# Interface changes in a minibinder against a MurNAc-LAA domain-containing protein

The target is a MurNAc-LAA domain-containing protein with the sequence: MPTIYLSPSTQEWNQYVTGSGSEEYNMNLLADALVPYLLSNGIQYKRNRPDMTAGSSVREANAGTYDFYLALHSNGAPEGHYGEERGIIAFYYPGSSKGQRAAELIAEELRKIYPLPNKVTTRETTTLGEVSQSKAPAVLVEIGYHDNYADATWLEGHWDDIAQQLARALTRFFGLPFIYPMTPVGGTVRVSYGTLNLRSYPSPKGNIVANMPNGASVTIYGEWQGWYVVHYGDYVGYAAAAYIDT

The starting minibinder has the sequence: GVARVKRAYEREKARLTAQIMALLAQLRNADQMSPAEVRRLHRQLRAVYGRFPRLKEAYLAWLDRHR

The predicted pose of the binder on its target:
């Protein structure tokens, strides 16, 4: 199963024009909305914390192994243009084919919901540290302009919708089926002999990542075409639903 | 101790945030100001935007040293 580093902004100095809070506060609301989608789609994650910086976030990610680095930011217009800019920009590193593909998928999904689809773009960067210094393929998304009243108001009314589109982009990027979040439920493995396979893809041909004995307790985070997304201890994967009692 | 330093940090964050909001509120009326006044407000805003990240970095470094 894929594992991402999730990095909502730690920039407390950038304030939303609506008075709702800082960029850090609001991007953490978006990250909170995204987590249920990650869980139900079997996407594992490590998330930064408010007592970090962009630099320490990248260093923490680089000390581990991740399939993708996602930075969530909102933008501010340049001097002389406060309140005048709108849009979404997905930034990726020049020459990163995976970064570019992820950025294009994110932009495509966000165009479906953003009021000004022509203002949803992708862009290369060599200077944004969470992109340029990341060992993993990375995208930094500037999701609307927090100093523009229309953008800030739209963002604050749509965290759940934005999270869904980000999750759709991530499942497309990783080649996984998209699953709507469900309330997690407990389950018990039921097999007559041997073990139930936990797989990295919802297919009998999916790679086996763990073996679950009869009577094992699991938590079910999602369902897709006869497969459950299952947490079994520290393992995450897909298991055939027919062998799990709820 | 750590609780006292954290409270001092939170108070200074609140002061810098209030300065940012006040400067941004004034700049919303920039078309009714002289160019010199607008430049002065932008200089003040840049100074606060410079101080705030350094304050956070210094606080986090202090926490690391006193863990």

All structures and binding effects described here come from computational prediction, and none has been measured.

## The helix faces at target Trp13 and Tyr82

The first mutant combines Ile20Val and Leu24Pro, and the prediction flags a possible large loss of affinity. In the starting design, these helix 1 residues rest against target Trp13 and Tyr82, respectively. The mutant cannot be placed reliably on the target. Valine shortens a hydrophobic side chain, and proline lacks the amide hydrogen needed for helical hydrogen bonding, so either change could contribute.

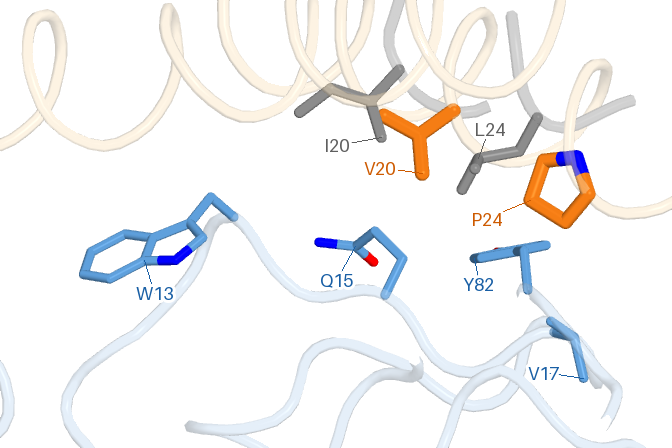
Ile20Val and Leu24Pro, with old side chains in gray, new ones in orange, and target Trp13, Gln15, Val17 and Tyr82 in blue. Each close-up shows one of several predicted models, with close polar atoms joined by dashes; the text counts only contacts that most of the models share.

Phe52Gly appears, in the model, to impair binding. Binder Phe52, on helix 2, lies against target Glu12 and Trp13. Glycine removes that side chain and tends to loosen helices, which may explain why no dependable complex emerges.

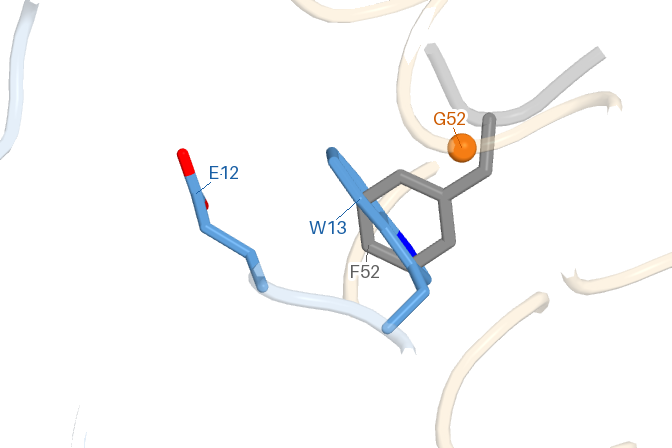
Phe52Gly beside target Glu12 and Trp13.

Applied together, Arg28Glu and His42Phe are predicted to be strongly detrimental to binding. Binder Arg28, on helix 1, only grazes target Val17, while His42, on helix 2, sits against target Glu79 and Tyr82. The mutant's placement is uncertain. One change reverses a charge and the other removes a ring's ability to hydrogen-bond, and their effects cannot be separated.

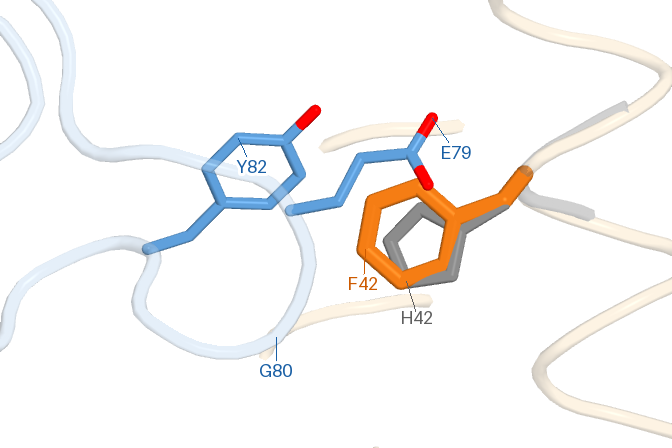
His42Phe, laid onto the earlier design's pose, with target Glu79, Gly80 and Tyr82.

For Pro53Thr, the short version of the prediction is likely much worse binding. Binder Pro53, in helix 2, touches target Trp13, and the threonine mutant finds no well-defined position. Although proline usually disfavors helices, its ring often fits well against aromatic groups, and here it may also set a useful local helix shape.

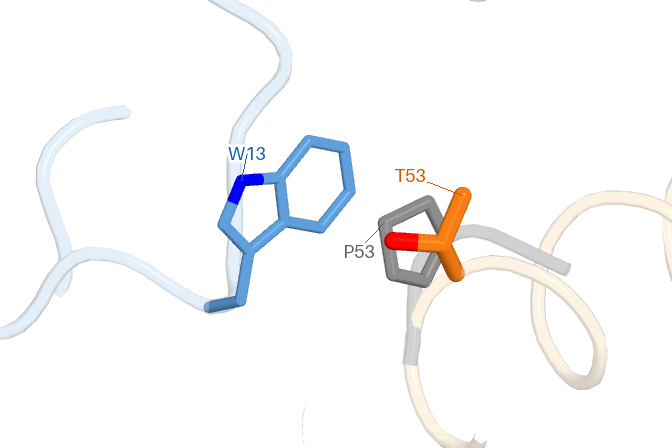
Pro53Thr, laid onto the earlier design's pose, with target Trp13.

## The contacts around target Glu79 and Val17

Arg46Gln is flagged for a possible loss of predicted affinity. Binder Arg46, on helix 2, forms a salt bridge with target Glu79. Shorter, neutral glutamine cannot keep that charge pair and perhaps offers little in its place, although the modelled complex is too uncertain to tell. The starting sequence remains the working design.

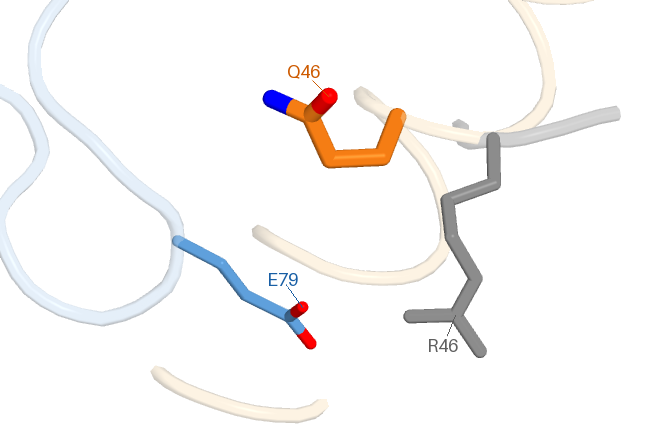
Arg46Gln beside target Glu79.

Leu24Val with Arg46Met appears to improve modelled binding. Binder position 24 shifts its contact from target Tyr82 to Val17, and Met46 lies against target Glu79 without the salt bridge. Binder Arg43 now pairs with that glutamate, while binder Arg39 reaches target Gly80 and binder Tyr49 reaches target Asn14.

A charge at position 46 therefore seems dispensable in this setting, perhaps because methionine supplies nonpolar contact while a neighbor supplies the charge. Neither change can take sole credit, and both enter the working design.

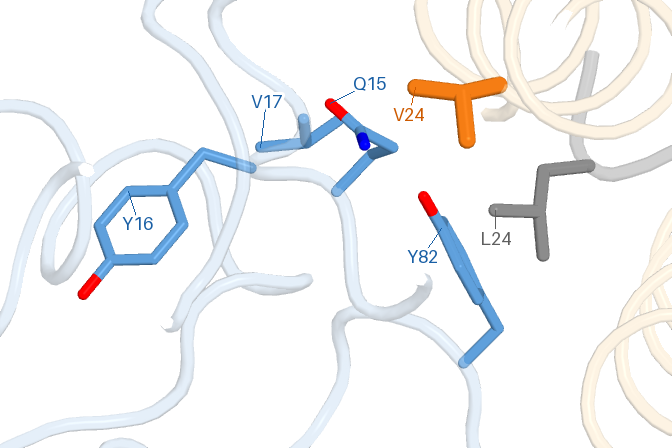
Leu24Val with target Gln15, Tyr16, Val17 and Tyr82.

Applied to this new working design, Val24Leu and Phe52Met are predicted to be detrimental to binding. The restored leucine meets target Gln15 instead of Val17, and the methionine keeps target Trp13 but loses Glu12. Binder Ile20 leaves target Trp13 and Gln15, and binder Arg28 loses a hydrogen bond to the target's Val17 backbone. New contacts from binder Val38, Arg43 and Glu57 to target Tyr82, Glu79 and Thr53, respectively, apparently do not compensate. Neither change is kept.

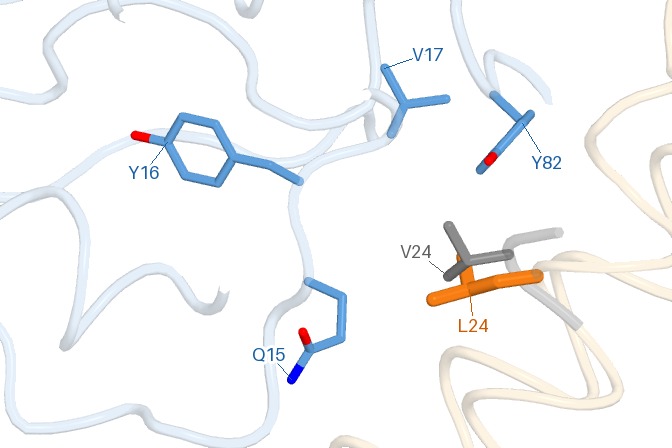
Val24Leu with target Gln15, Tyr16, Val17 and Tyr82.

## The side chains facing the target's aromatic residues

For His42Tyr with Phe52Met, the prediction in brief is likely much weaker binding. In the working design, His42 touches target Glu79 and Tyr82 and hydrogen-bonds to the backbone of target Gly80, while Phe52 covers target Glu12 and Trp13. No reliable arrangement is found for the mutant. Tyrosine may be too long to reproduce histidine's hydrogen bond, but removing the phenylalanine ring may also matter.

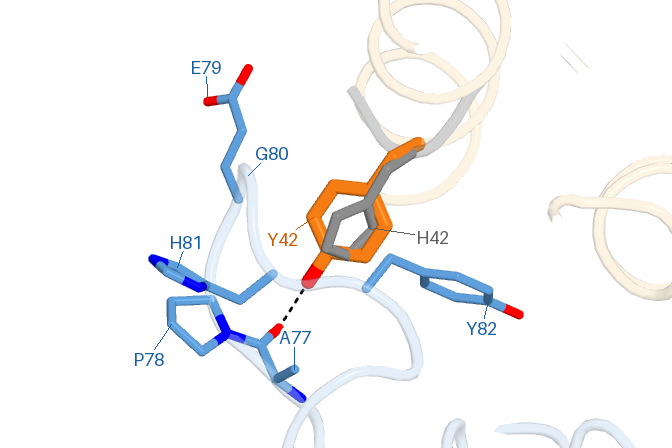
His42Tyr beside the target loop from Ala77 to Tyr82.

Leu27Val raises a flag for a possible large drop in computed affinity. Binder Leu27, on helix 1, leans against target Tyr82, whereas the mutant has no convincing placement. Valine is also hydrophobic, but it is shorter and branches closer to the backbone, suggesting that reach or helix preference matters here.

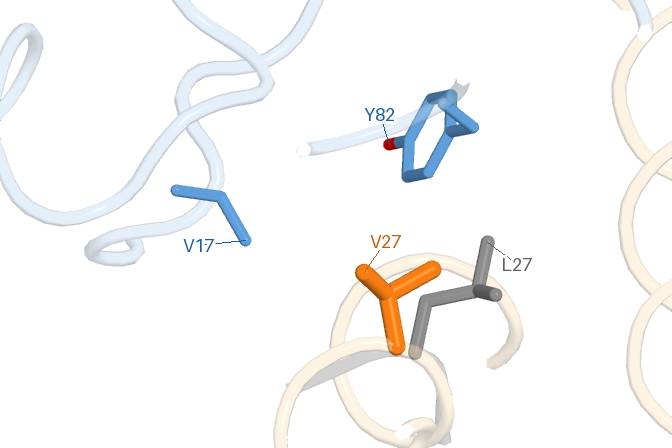
Leu27Val with target Val17 and Tyr82.

Ile20Trp with Leu27Tyr appears to impair predicted binding severely. Binder Ile20 fits against target Trp13 and Gln15, and binder Leu27 against target Tyr82. With both enlarged to aromatic residues, the complex becomes uncertain. Crowding is a plausible cause, although it cannot be assigned to one position.

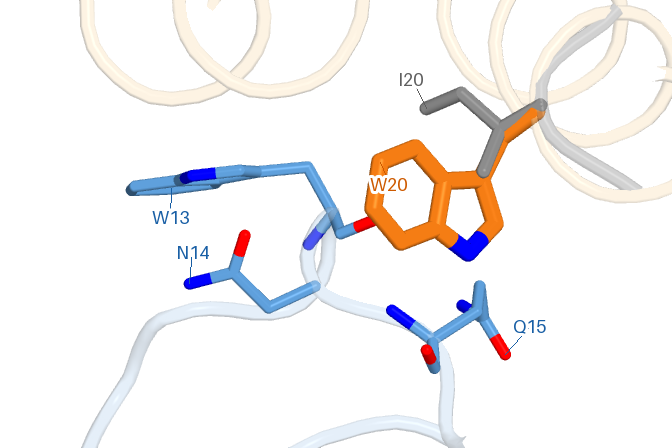
Ile20Trp, laid onto the earlier design's pose, with target Trp13, Asn14 and Gln15.

## Helix 2 along the target loops

Applied to the working design, Lys56Thr is predicted to be highly detrimental to binding. Binder Lys56 forms a salt bridge with target Glu12 and hydrogen-bonds to the target backbone at Thr10 and Met52. The mutant gives no trustworthy complex, probably because threonine has neither the length nor the positive charge to serve these partners.

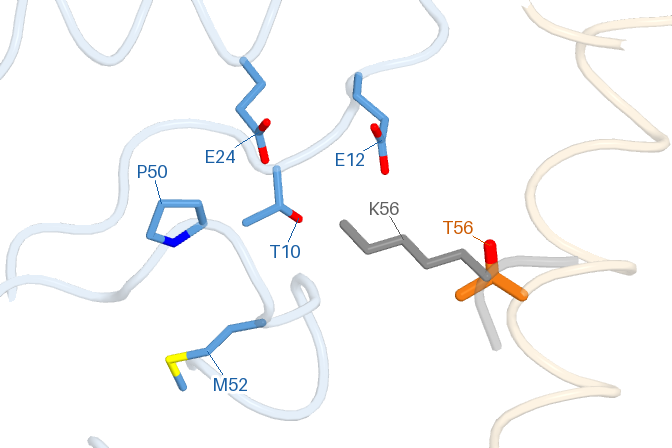
Lys56Thr with target Thr10, Glu12, Glu24, Pro50 and Met52.

For Arg39Phe, the short forecast is likely much worse binding. Binder Arg39 lies against target Gly80, and the mutant's position is unresolved. A rigid ring may fit this loop less well than a flexible chain, and losing a positive charge near target Glu79 could add to the cost.

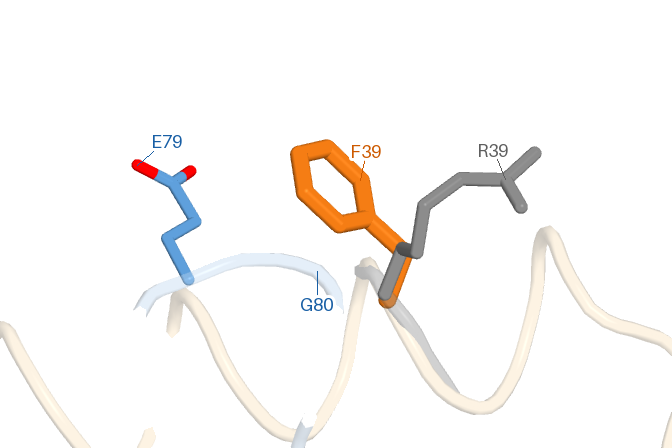
Arg39Phe beside target Glu79 and Gly80.

With Leu45Phe, the calculation flags a possible large affinity loss. Binder Leu45 is another contact for target Tyr82, and the phenylalanine mutant cannot be positioned with confidence. Two aromatic rings can interact favorably, but only with room to align, and this site probably suits the smaller leucine.

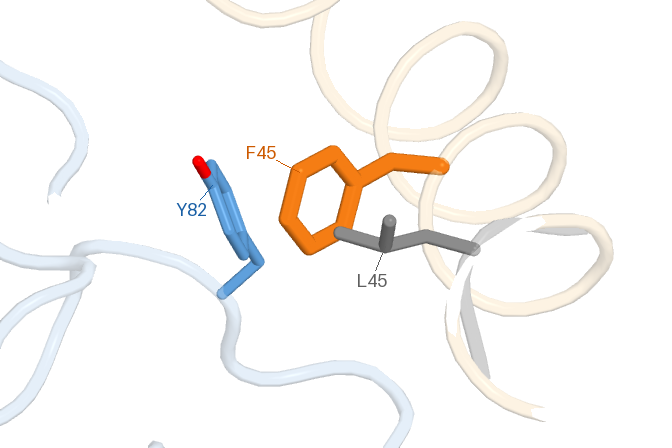
Leu45Phe beside target Tyr82.

Val24Phe with His42Tyr appears to weaken modelled binding greatly. Binder Val24 touches target Val17, and binder His42 engages target Glu79, Gly80 and Tyr82. Both replacements add bulk, which may explain the lack of a clear binding mode. Every mutant that replaces His42 fares much worse, but each carries a second change, so the case for histidine is indirect. The working design stays as it is.

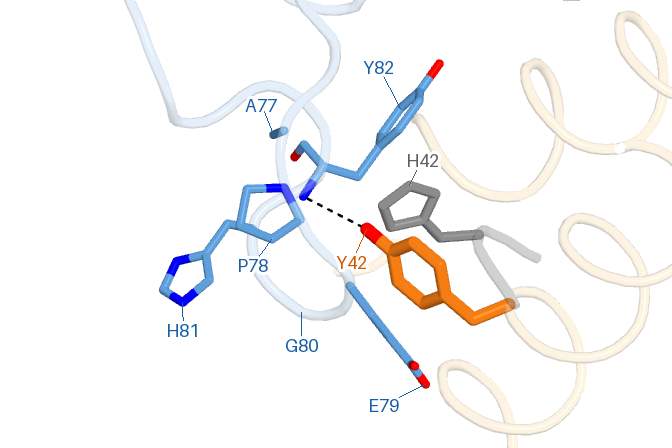
His42Tyr with target Ala77, Pro78, Glu79, Gly80, His81 and Tyr82.

Applied to this binder, Phe52Gln is predicted to be strongly detrimental to binding. Glutamine still touches target Trp13 but loses phenylalanine's contact with target Glu12. Elsewhere, binder Arg43 gains contact with target Glu79, and binder Lys56 with target Thr53. Read alongside the glycine and methionine mutants, this suggests that a broad aromatic face serves position 52 better than a flexible or absent side chain.

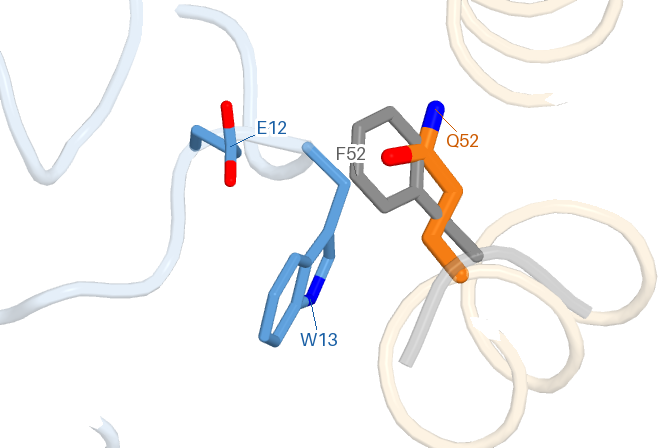
Phe52Gln beside target Glu12 and Trp13.

## The binder's connecting loop

For Ala30Arg, the prediction in short is likely better binding. Binder Ala30, in the loop between the helices, has no consistent contact with the target. Arginine reaches target Tyr82 and Gly83 and hydrogen-bonds to the Gly83 backbone. Its length and hydrogen-bond donors plausibly extend the interface from a previously unused position. The change joins the working design.

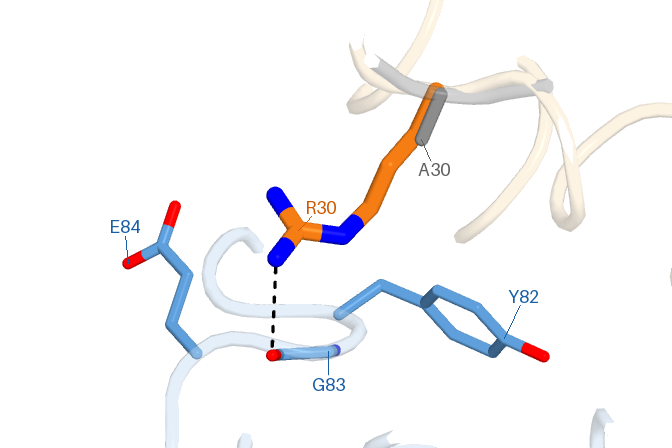
Ala30Arg with target Tyr82, Gly83 and Glu84.

## The contacts at target Glu12 and Trp13

Lys13Asn is flagged for a possible large loss of predicted affinity. Binder Lys13, on helix 1, forms a salt bridge with target Glu12. Asparagine makes no persistent contact, and the binder sits differently on the target. The charge pair may therefore help to orient the binder, and lysine is retained.

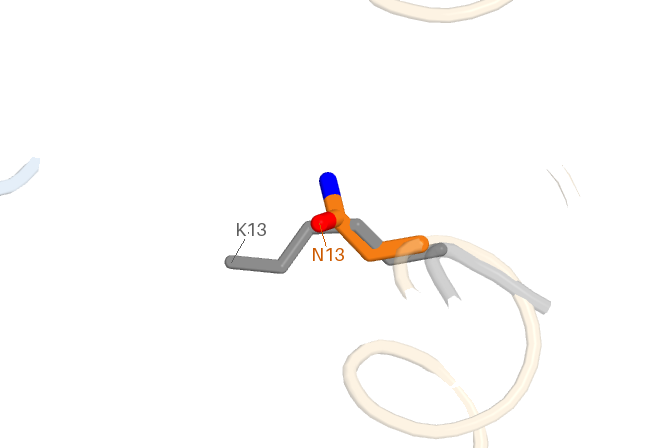
Lys13Asn, with the old binder laid onto the new pose and no target residue close enough to draw.

Tyr49Gln appears to improve computed binding. Binder Tyr49, on helix 2, rests against target Trp13 and Asn14. Glutamine gives up Asn14 but stays against Trp13 and adds a hydrogen bond to its backbone, while binder Met46 regains contact with target Glu79. The slimmer, flexible side chain may reach a backbone partner that tyrosine cannot. This change is carried forward.

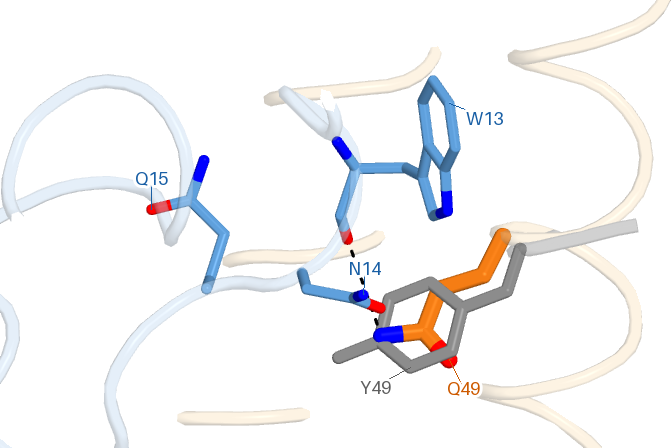
Tyr49Gln with target Trp13, Asn14 and Gln15.

## The interface as a whole

The best design overall carries Leu24Val, Ala30Arg, Arg46Met and Tyr49Gln, and is predicted to bind far better than the start. Its sequence is: GVARVKRAYEREKARLTAQIMALVAQLRNRDQMSPAEVRRLHRQLMAVQGRFPRLKEAYLAWLDRHR

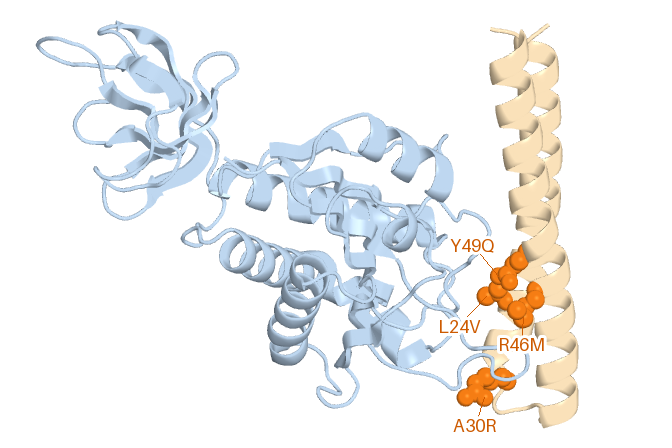
The whole final complex, with the target in pale blue, the binder in pale orange, and side chains that differ from the start as orange spheres.

This target presents loops with two aromatic residues, Trp13 and Tyr82, near acidic side chains and accessible backbone. Around target Trp13, the predictions favor binder Phe52, Pro53 and a hydrogen-bonding Gln49, with Ile20 and Met21 alongside at target Gln15. Around target Tyr82, they favor leucines at binder positions 27 and 45, together with His42. The support for Ile20 and His42 comes from paired changes, as does that for Val24 and Met46, which face target Val17 and Glu79.

The predictions also favor long, positively charged binder side chains: Lys13 and Lys56 at target Glu12, Arg39 at target Gly80, and Arg30 at the target backbone of Tyr82 and Gly83. They disfavor trading the lysines for short neutral residues, shortening Leu27, removing the ring at position 52 or 53, and placing glutamine at 46. Mutants with new aromatic bulk at binder positions 20, 24, 27, 39, 42 or 45 all fare poorly, as does the one with proline at 24, although of these only 39 and 45 are tested with such a change alone. The favored pattern is closely fitted hydrophobic contact, bordered by side chains that reach the target's charges and loop backbone.